# Fitting a minibinder to a cyanobacterial HEPN domain

How can a binder cover greasy side chains while accommodating the charges beside them? That is the problem posed by this site on a HEPN domain-containing protein from Cyanophyceae, where aromatic rings lie among acidic and basic residues.

Target: MNDLSEARSLLNAANRDLRAMSGMTDSQVFADEIFGFHGQQTAEKALKAWISALGEVFPFTHDVAALLRIIEAKGYDVSSFWELAAFNDFAVRLRYAELENDVEPLDREQSIAMAQAIYQHVDNFISGQVSS

Starting binder, 93 residues: GLSKAEKLYLRLKEISGKKLKDRPREFIERFFELLGDKNVTLKEMFVELLKFFVSEEEAEEIAEELDDEEIIDVLFDLYDYFREKAEEQEKKQ

This is the structural model for those sequences.
């Protein structure tokens, strides 16, 4: 039996972070670390919602790439979502000033679009589970 | 097996139930203030947030025991916990 109640709860939480980051397009007002943190929260919670909807138990982790690998290992196509891993450690990497040259700033419009895409994909997936 | 980060998170959550039941919004506000301050290192941010639970001396000792990935894990877990608590307080208003 799928845990669709947990999946919807997690997806609702992801949506709250998605709405927050969608309002943070002005980098003069909102630091990259804060924008990236909300992006990370959106991706993580949406992916955990997807895992829950599969009837699986997601690990105790915040690693977006690891969550994607779990879904891929279950036979699902995640090829459109690997760029979400850019949120994974963005805020931390920016805090190490000497490493700032190794970390490109997030494109906020593209980041919002990617976060919206994973949210919508998982919403559709959960809806499909109910319909079947 | 629980990881060091999981064990610390559970300990801090237990302490929070005794000390922070009325202050989840203050934790969240401080979290973002520190996260957005580029003059604050990850370890400094962690120590400042741990002061909600323990003395500064204890916070510094804890921070020395963890690597950056473990610190990030604890910070994200604490954020999730207090975000939920802050939302519960908003519903009461």
């Amino acid at each position: 039996m799928n845990d669709l109640s947990e999946a919807r709860s997690l997806l609702n939480a992801a949506n709250r972070d998605l709405r927050a980051m969608s309002g943070m397009t002005d980098s003069q007002v909102f630091a990259d670390e804060i924008f990236g943190f909300h992006g990370q929260q959106t991706a993580e919670k949406a992916l955990k919602a997807w895992i829950s909807a599969l009837g699986e138990v997601f690990p105790f982790t915040h690693d977006v790439a690891a969550l994607l690998r779990i879904i891929e290992a279950k036979g699902y196509d995640v090829s459109s979502f690997w760029e979400l891993a850019a949120f994974n450690d963005f805020a931390v990497r920016l805090r190490y000033a000497e490493l700032e040259n190794d970390v490109e700033p997030l494109d906020r419009e593209q980041s919002i679009a990617m976060a919206q895409a994973i949210y919508q994909h998982v919403d559709n997936f959960i809806s499909g589970q109910v319909s079947s | 097996g629980l990881s060091k980060a999981e064990k610390l998170y559970l300990r801090l959550k237990e302490i929070s139930g005794k000390k922070l039941k009325d202050r989840p919004r203050e934790f969240i506000e401080r979290f973002f203030e520190l996260l957005g301050d580029k003059n604050v290192t990850l370890k400094e941010m962690f120590v400042e947030l741990l002061k909600f639970f323990v003395s500064e001396e204890e916070a510094e000792e804890i921070a020395e025991e963890l690597d950056d990935e473990e610190i990030i894990d604890v910070l994200f877990d604490l954020y999730d916990y207090f975000r939920e608590k802050a939302e519960e307080q908003e519903k009461k208003q």

All structures and effects of sequence changes here are computed predictions, not measurements. Each mutant carries swaps in the binder and is compared with the baseline, the best design so far.

## Mutant 1

Q: What happens with leucine in place of Phe32, which rests against target Ile34, Phe37 and His38?

A: Predicted binding is essentially unchanged, and the baseline stays. Leucine keeps Ile34 and Phe37 but loses His38, suggesting that a smaller hydrophobic group suffices.

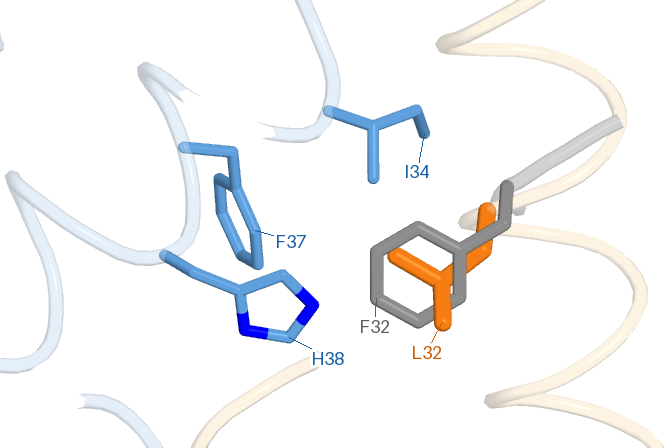
Leucine in place of Phe32 beside target Ile34, Phe37 and His38, with the old side chain gray, the new orange and the target blue. Dashes in these pictures mark polar contacts in a single prediction; some don't hold up in repeat predictions, and the text doesn't count them.

## Mutant 2

Q: Leu34 makes a backbone hydrogen bond to target Arg95, and Phe76 touches target Phe37, Gln40 and His62. What about valine and arginine, respectively?

A: The pair ranks worse. Val34 loses the bond and Arg76 loses Phe37; either loss could be responsible.

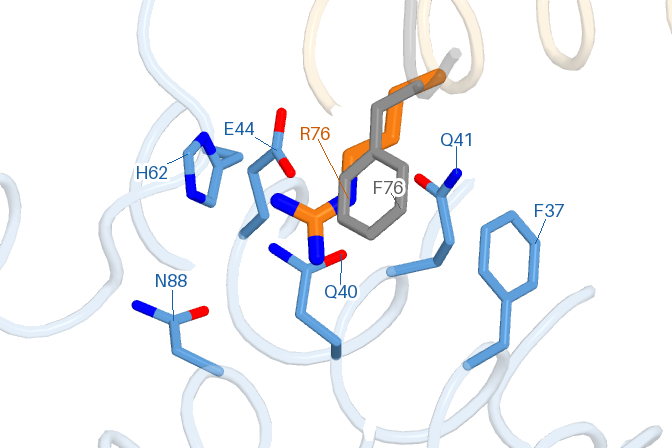
Arginine in place of Phe76, with target Phe37, Gln40 and His62.

## Mutant 3

Q: What does phenylalanine in place of Leu34 do alone, at that backbone link to target Arg95?

A: Predicted binding is stronger, making this the baseline. The bond persists, while binder Asp37 gains another to Arg95, and binder Leu35 and Leu42 meet target Val92 and Tyr96. The ring probably acts indirectly, by settling its neighbours.

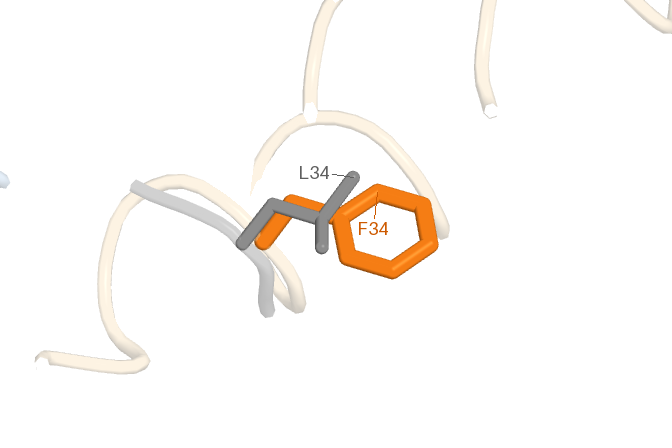
Phenylalanine in place of Leu34, with no target residue near enough to draw.

## Mutant 4

Q: Phe31 lies against target Phe37, and Asp73 grazes target His62. How do tyrosine at 31 and glycine at 73 fare together?

A: They rank far worse, with no reliable placement of the binder. The hydroxyl may suit its greasy surroundings poorly, or glycine may loosen the helix.

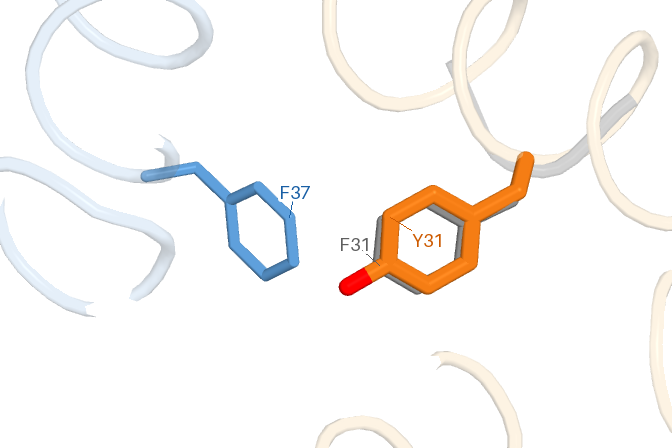
Tyrosine in place of Phe31, overlaid on the earlier pose beside target Phe37.

## Mutant 5

Q: Val40, in a loop, makes a backbone hydrogen bond to target Arg95. Does glutamate in its place change anything?

A: The modelled interaction gets weaker. The bond survives, but no salt bridge appears, and binder Leu35 and Phe76 lose target Val92. The charge may disturb local packing.

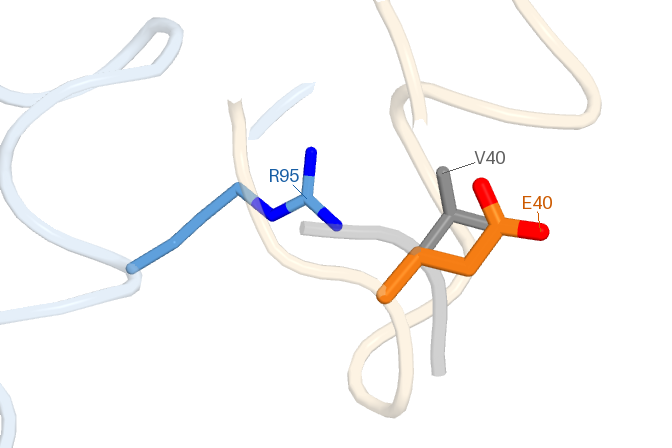
Glutamate in place of Val40, with target Arg95.

## Mutant 6

Q: What follows from serine in place of Phe76, whose ring contacts target Phe37, Gln40, His62 and Val92?

A: Predicted binding is reduced. Serine retains only His62, and binder Glu69 loses its salt bridge to target Arg93. A small polar group apparently cannot fill this space.

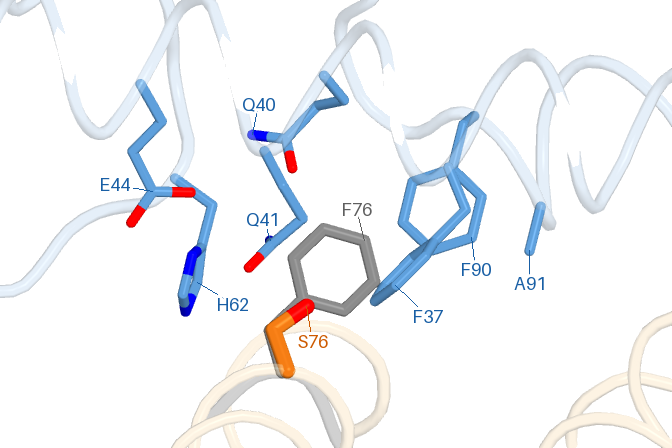
Serine in place of Phe76, with target Phe37, Gln40 and His62.

## Mutant 7

Q: Leu2 has no lasting contact, Asp73 brushes target His62, and Tyr79 touches target Phe37 and Gln41. What if they become tyrosine, serine and phenylalanine, respectively?

A: This mutant ranks worse. The binder shifts, with Ser73 against target Phe60, Phe79 against Phe37 and His38, and Tyr2 still free. Binder Asp80 approaches target Asp17, a possible repulsion that cannot be pinned on one swap.

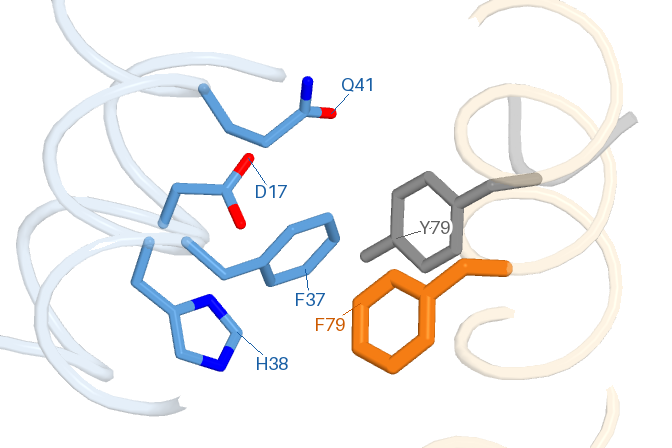
Phenylalanine in place of Tyr79, with target Asp17, Phe37, His38 and Gln41.

## Mutant 8

Q: Phe34 bonds through its backbone to target Arg95, while Tyr79 meets target Phe37 and Gln41. How about histidine at 34 with phenylalanine at 79?

A: Predicted binding is weaker. His34 keeps the bond and Phe79 touches only Phe37. Binder Leu35 and Asp37 lose contacts gained with Phe34, so histidine may support that region less well.

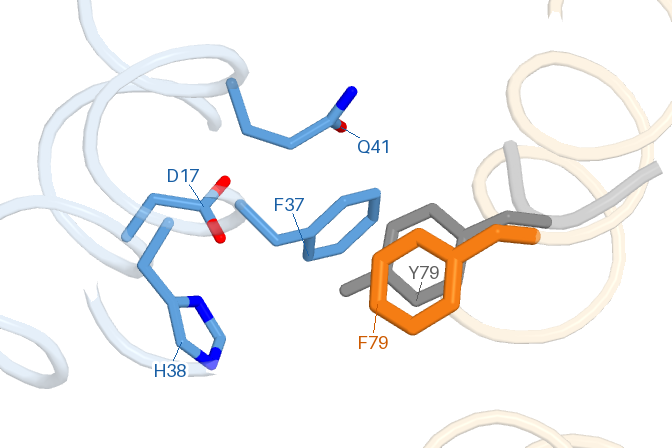
Phenylalanine in place of Tyr79, near target Phe37, His38 and Gln41.

## Mutant 9

Q: Glu6 touches target Phe60, Met45 has no regular partner, and Glu87 forms a salt bridge with target Arg16. What do alanine, leucine and glutamine, in that order, bring?

A: Together they reduce predicted binding. Ala6 loses Phe60, Leu45 grazes target Arg95, and Gln87 hydrogen-bonds to Arg16. Lost packing or lost charge pairing could explain it.

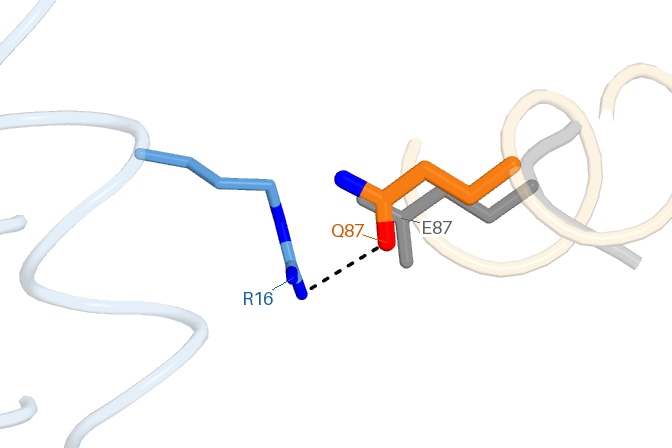
Glutamine in place of Glu87, with target Arg16.

## Mutant 10

Q: Asp73 only skims target His62. What about the longer glutamate in its place?

A: The modelled interaction weakens. Glu73 scarcely reaches target Phe60 and His62, while binder links to target Val92, Arg93 and Arg95 disappear. Its own contacts do not explain why.

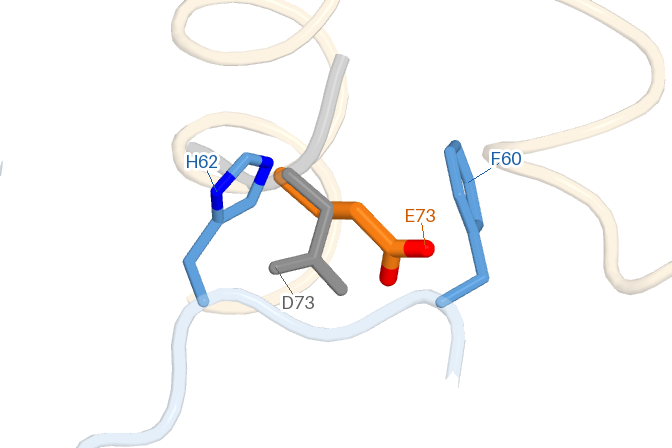
Glutamate in place of Asp73, with target Phe60 and His62.

## Mutant 11

Q: Leu42 packs and makes a backbone hydrogen bond with target Tyr96; Tyr79 contacts target Phe37 and Gln41. What happens with lysine at 42 and leucine at 79?

A: The ranking is far worse, and no dependable pose emerges. A positive charge near target Arg95, or removal of the ring beside Phe37, may be the cause.

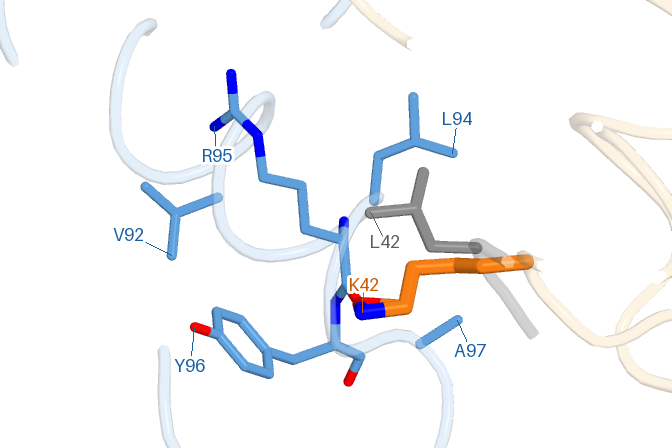
Lysine in place of Leu42, with target Leu94, Arg95 and Tyr96.

## Mutant 12

Q: Phe32 now touches target Phe37 and His38, and Glu87 pairs with target Arg16. How do asparagine at 32 and leucine at 87 fare?

A: Predicted binding is much weaker, and the binder's position is uncertain. Hydrophobic cover and a salt bridge are removed at once, and both may matter.

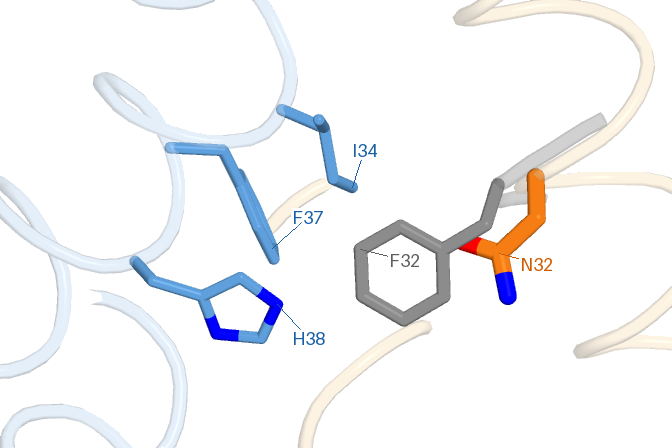
Asparagine in place of Phe32, with target Ile34, Phe37 and His38.

## Mutant 13

Q: What about valine in place of both Lys38, which has no persistent contact, and Phe76, which meets target Phe37, Gln40, His62 and Val92?

A: The modelled interaction gets much weaker. Val38 finds no partner, and Val76 keeps only His62, as serine did. Position 76 seems to need size as well as greasiness, though Val38 may contribute.

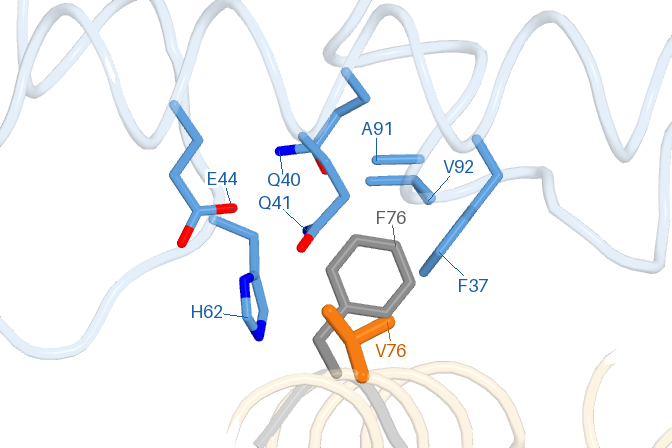
Valine in place of Phe76, with target Phe37, Gln40, His62 and Val92.

## Mutant 14

Q: Asp80 forms a salt bridge with target Lys45 but sits near target Glu44, a like charge. What does arginine in its place do?

A: It ranks far worse, leaving no trustworthy pose. Pairing with Lys45 probably outweighs repulsion from Glu44, although arginine's bulk could also interfere.

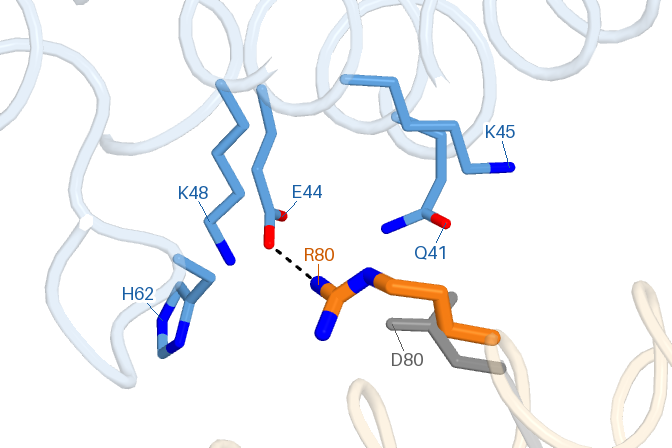
Arginine in place of Asp80, with target Glu44 and Lys45.

## Mutant 15

Q: Leu2 and Lys91 lack lasting contacts, and Gly36 grazes target Ala31 and Ile34. What if tyrosine replaces Leu2, valine Gly36 and alanine Lys91?

A: Predicted binding is improved, and all three enter the baseline. Only Val36 touches the target, at Ile34. Binder Glu69 also gains a hydrogen bond to target His62, while binder Leu35 loses some packing. Valine's added hydrophobic surface is a plausible but unisolated cause.

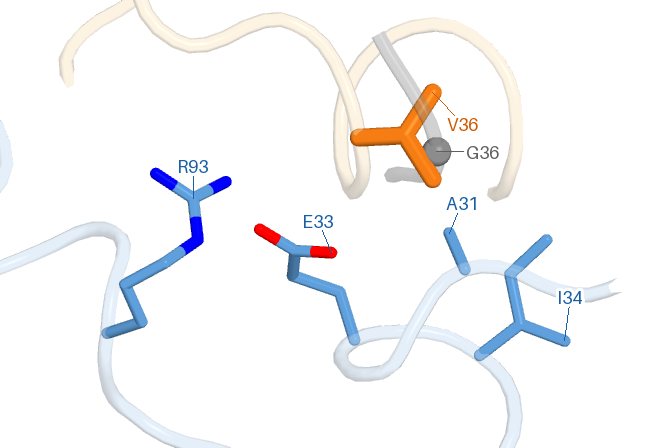
Valine in place of Gly36, with target Ala31, Glu33 and Ile34.

## Mutant 16

Q: Phe32 now rests on target Ile34 and Phe37, and Tyr79 on target Phe37 and Gln41. What about tyrosine at 32 and phenylalanine at 79?

A: The modelled interaction gets stronger, and both swaps are kept. Tyr32 holds Ile34 and hydrogen-bonds to target His38, while Phe79 lies against Phe37 and His38. Phe79 appeared in two lower-ranking mutants, so any benefit from it may depend on its neighbours.

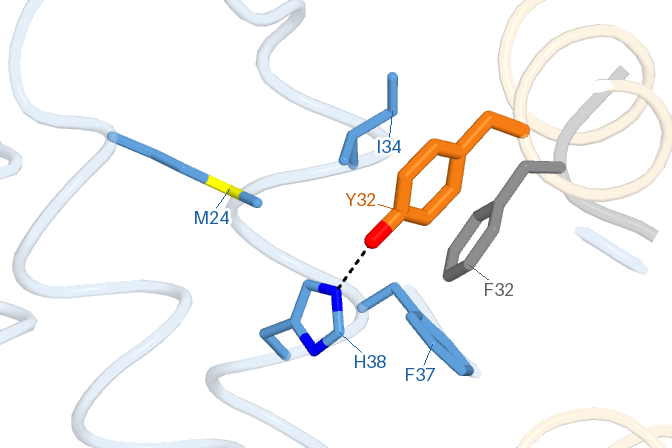
Tyrosine in place of Phe32, with target Ile34, Phe37 and His38.

## What this target wants

Mutant 16 is the overall best, ranking far above the start with a confidently modelled interface. It carries Tyr2, Tyr32, Phe34, Val36, Phe79 and Ala91.

Final binder: GYSKAEKLYLRLKEISGKKLKDRPREFIERFYEFLVDKNVTLKEMFVELLKFFVSEEEAEEIAEELDDEEIIDVLFDLFDYFREKAEEQEAKQ

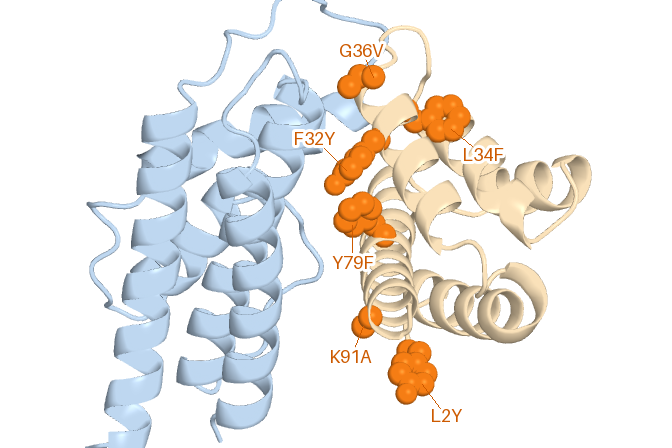
The final complex, with the target pale blue, the binder pale orange and changed side chains as orange spheres.

The predictions favor a hydrophobic centre, with binder Phe31, Leu35, Phe76 and Phe79 around target Phe37, Val36 against target Ile34, and Leu42 against target Leu94. Position 76 appears to need a large ring. Position 32 accepts leucine or an aromatic, with tyrosine offering a hydrogen bond to target His38. Phenylalanine at 34 seems to help indirectly.

Around this centre, the modelled interface pairs binder acids with target bases: Asp80 with Lys45, Glu87 with Arg16, and Glu69 with Arg95. Binder Asp73 hydrogen-bonds to target His62.

The predictions argue against shrinking Phe76, reversing the charge at 80, and placing glutamate at 40 or 73. Tyrosine at 31, asparagine at 32 and lysine at 42 also warrant caution, though each was tested only alongside another swap.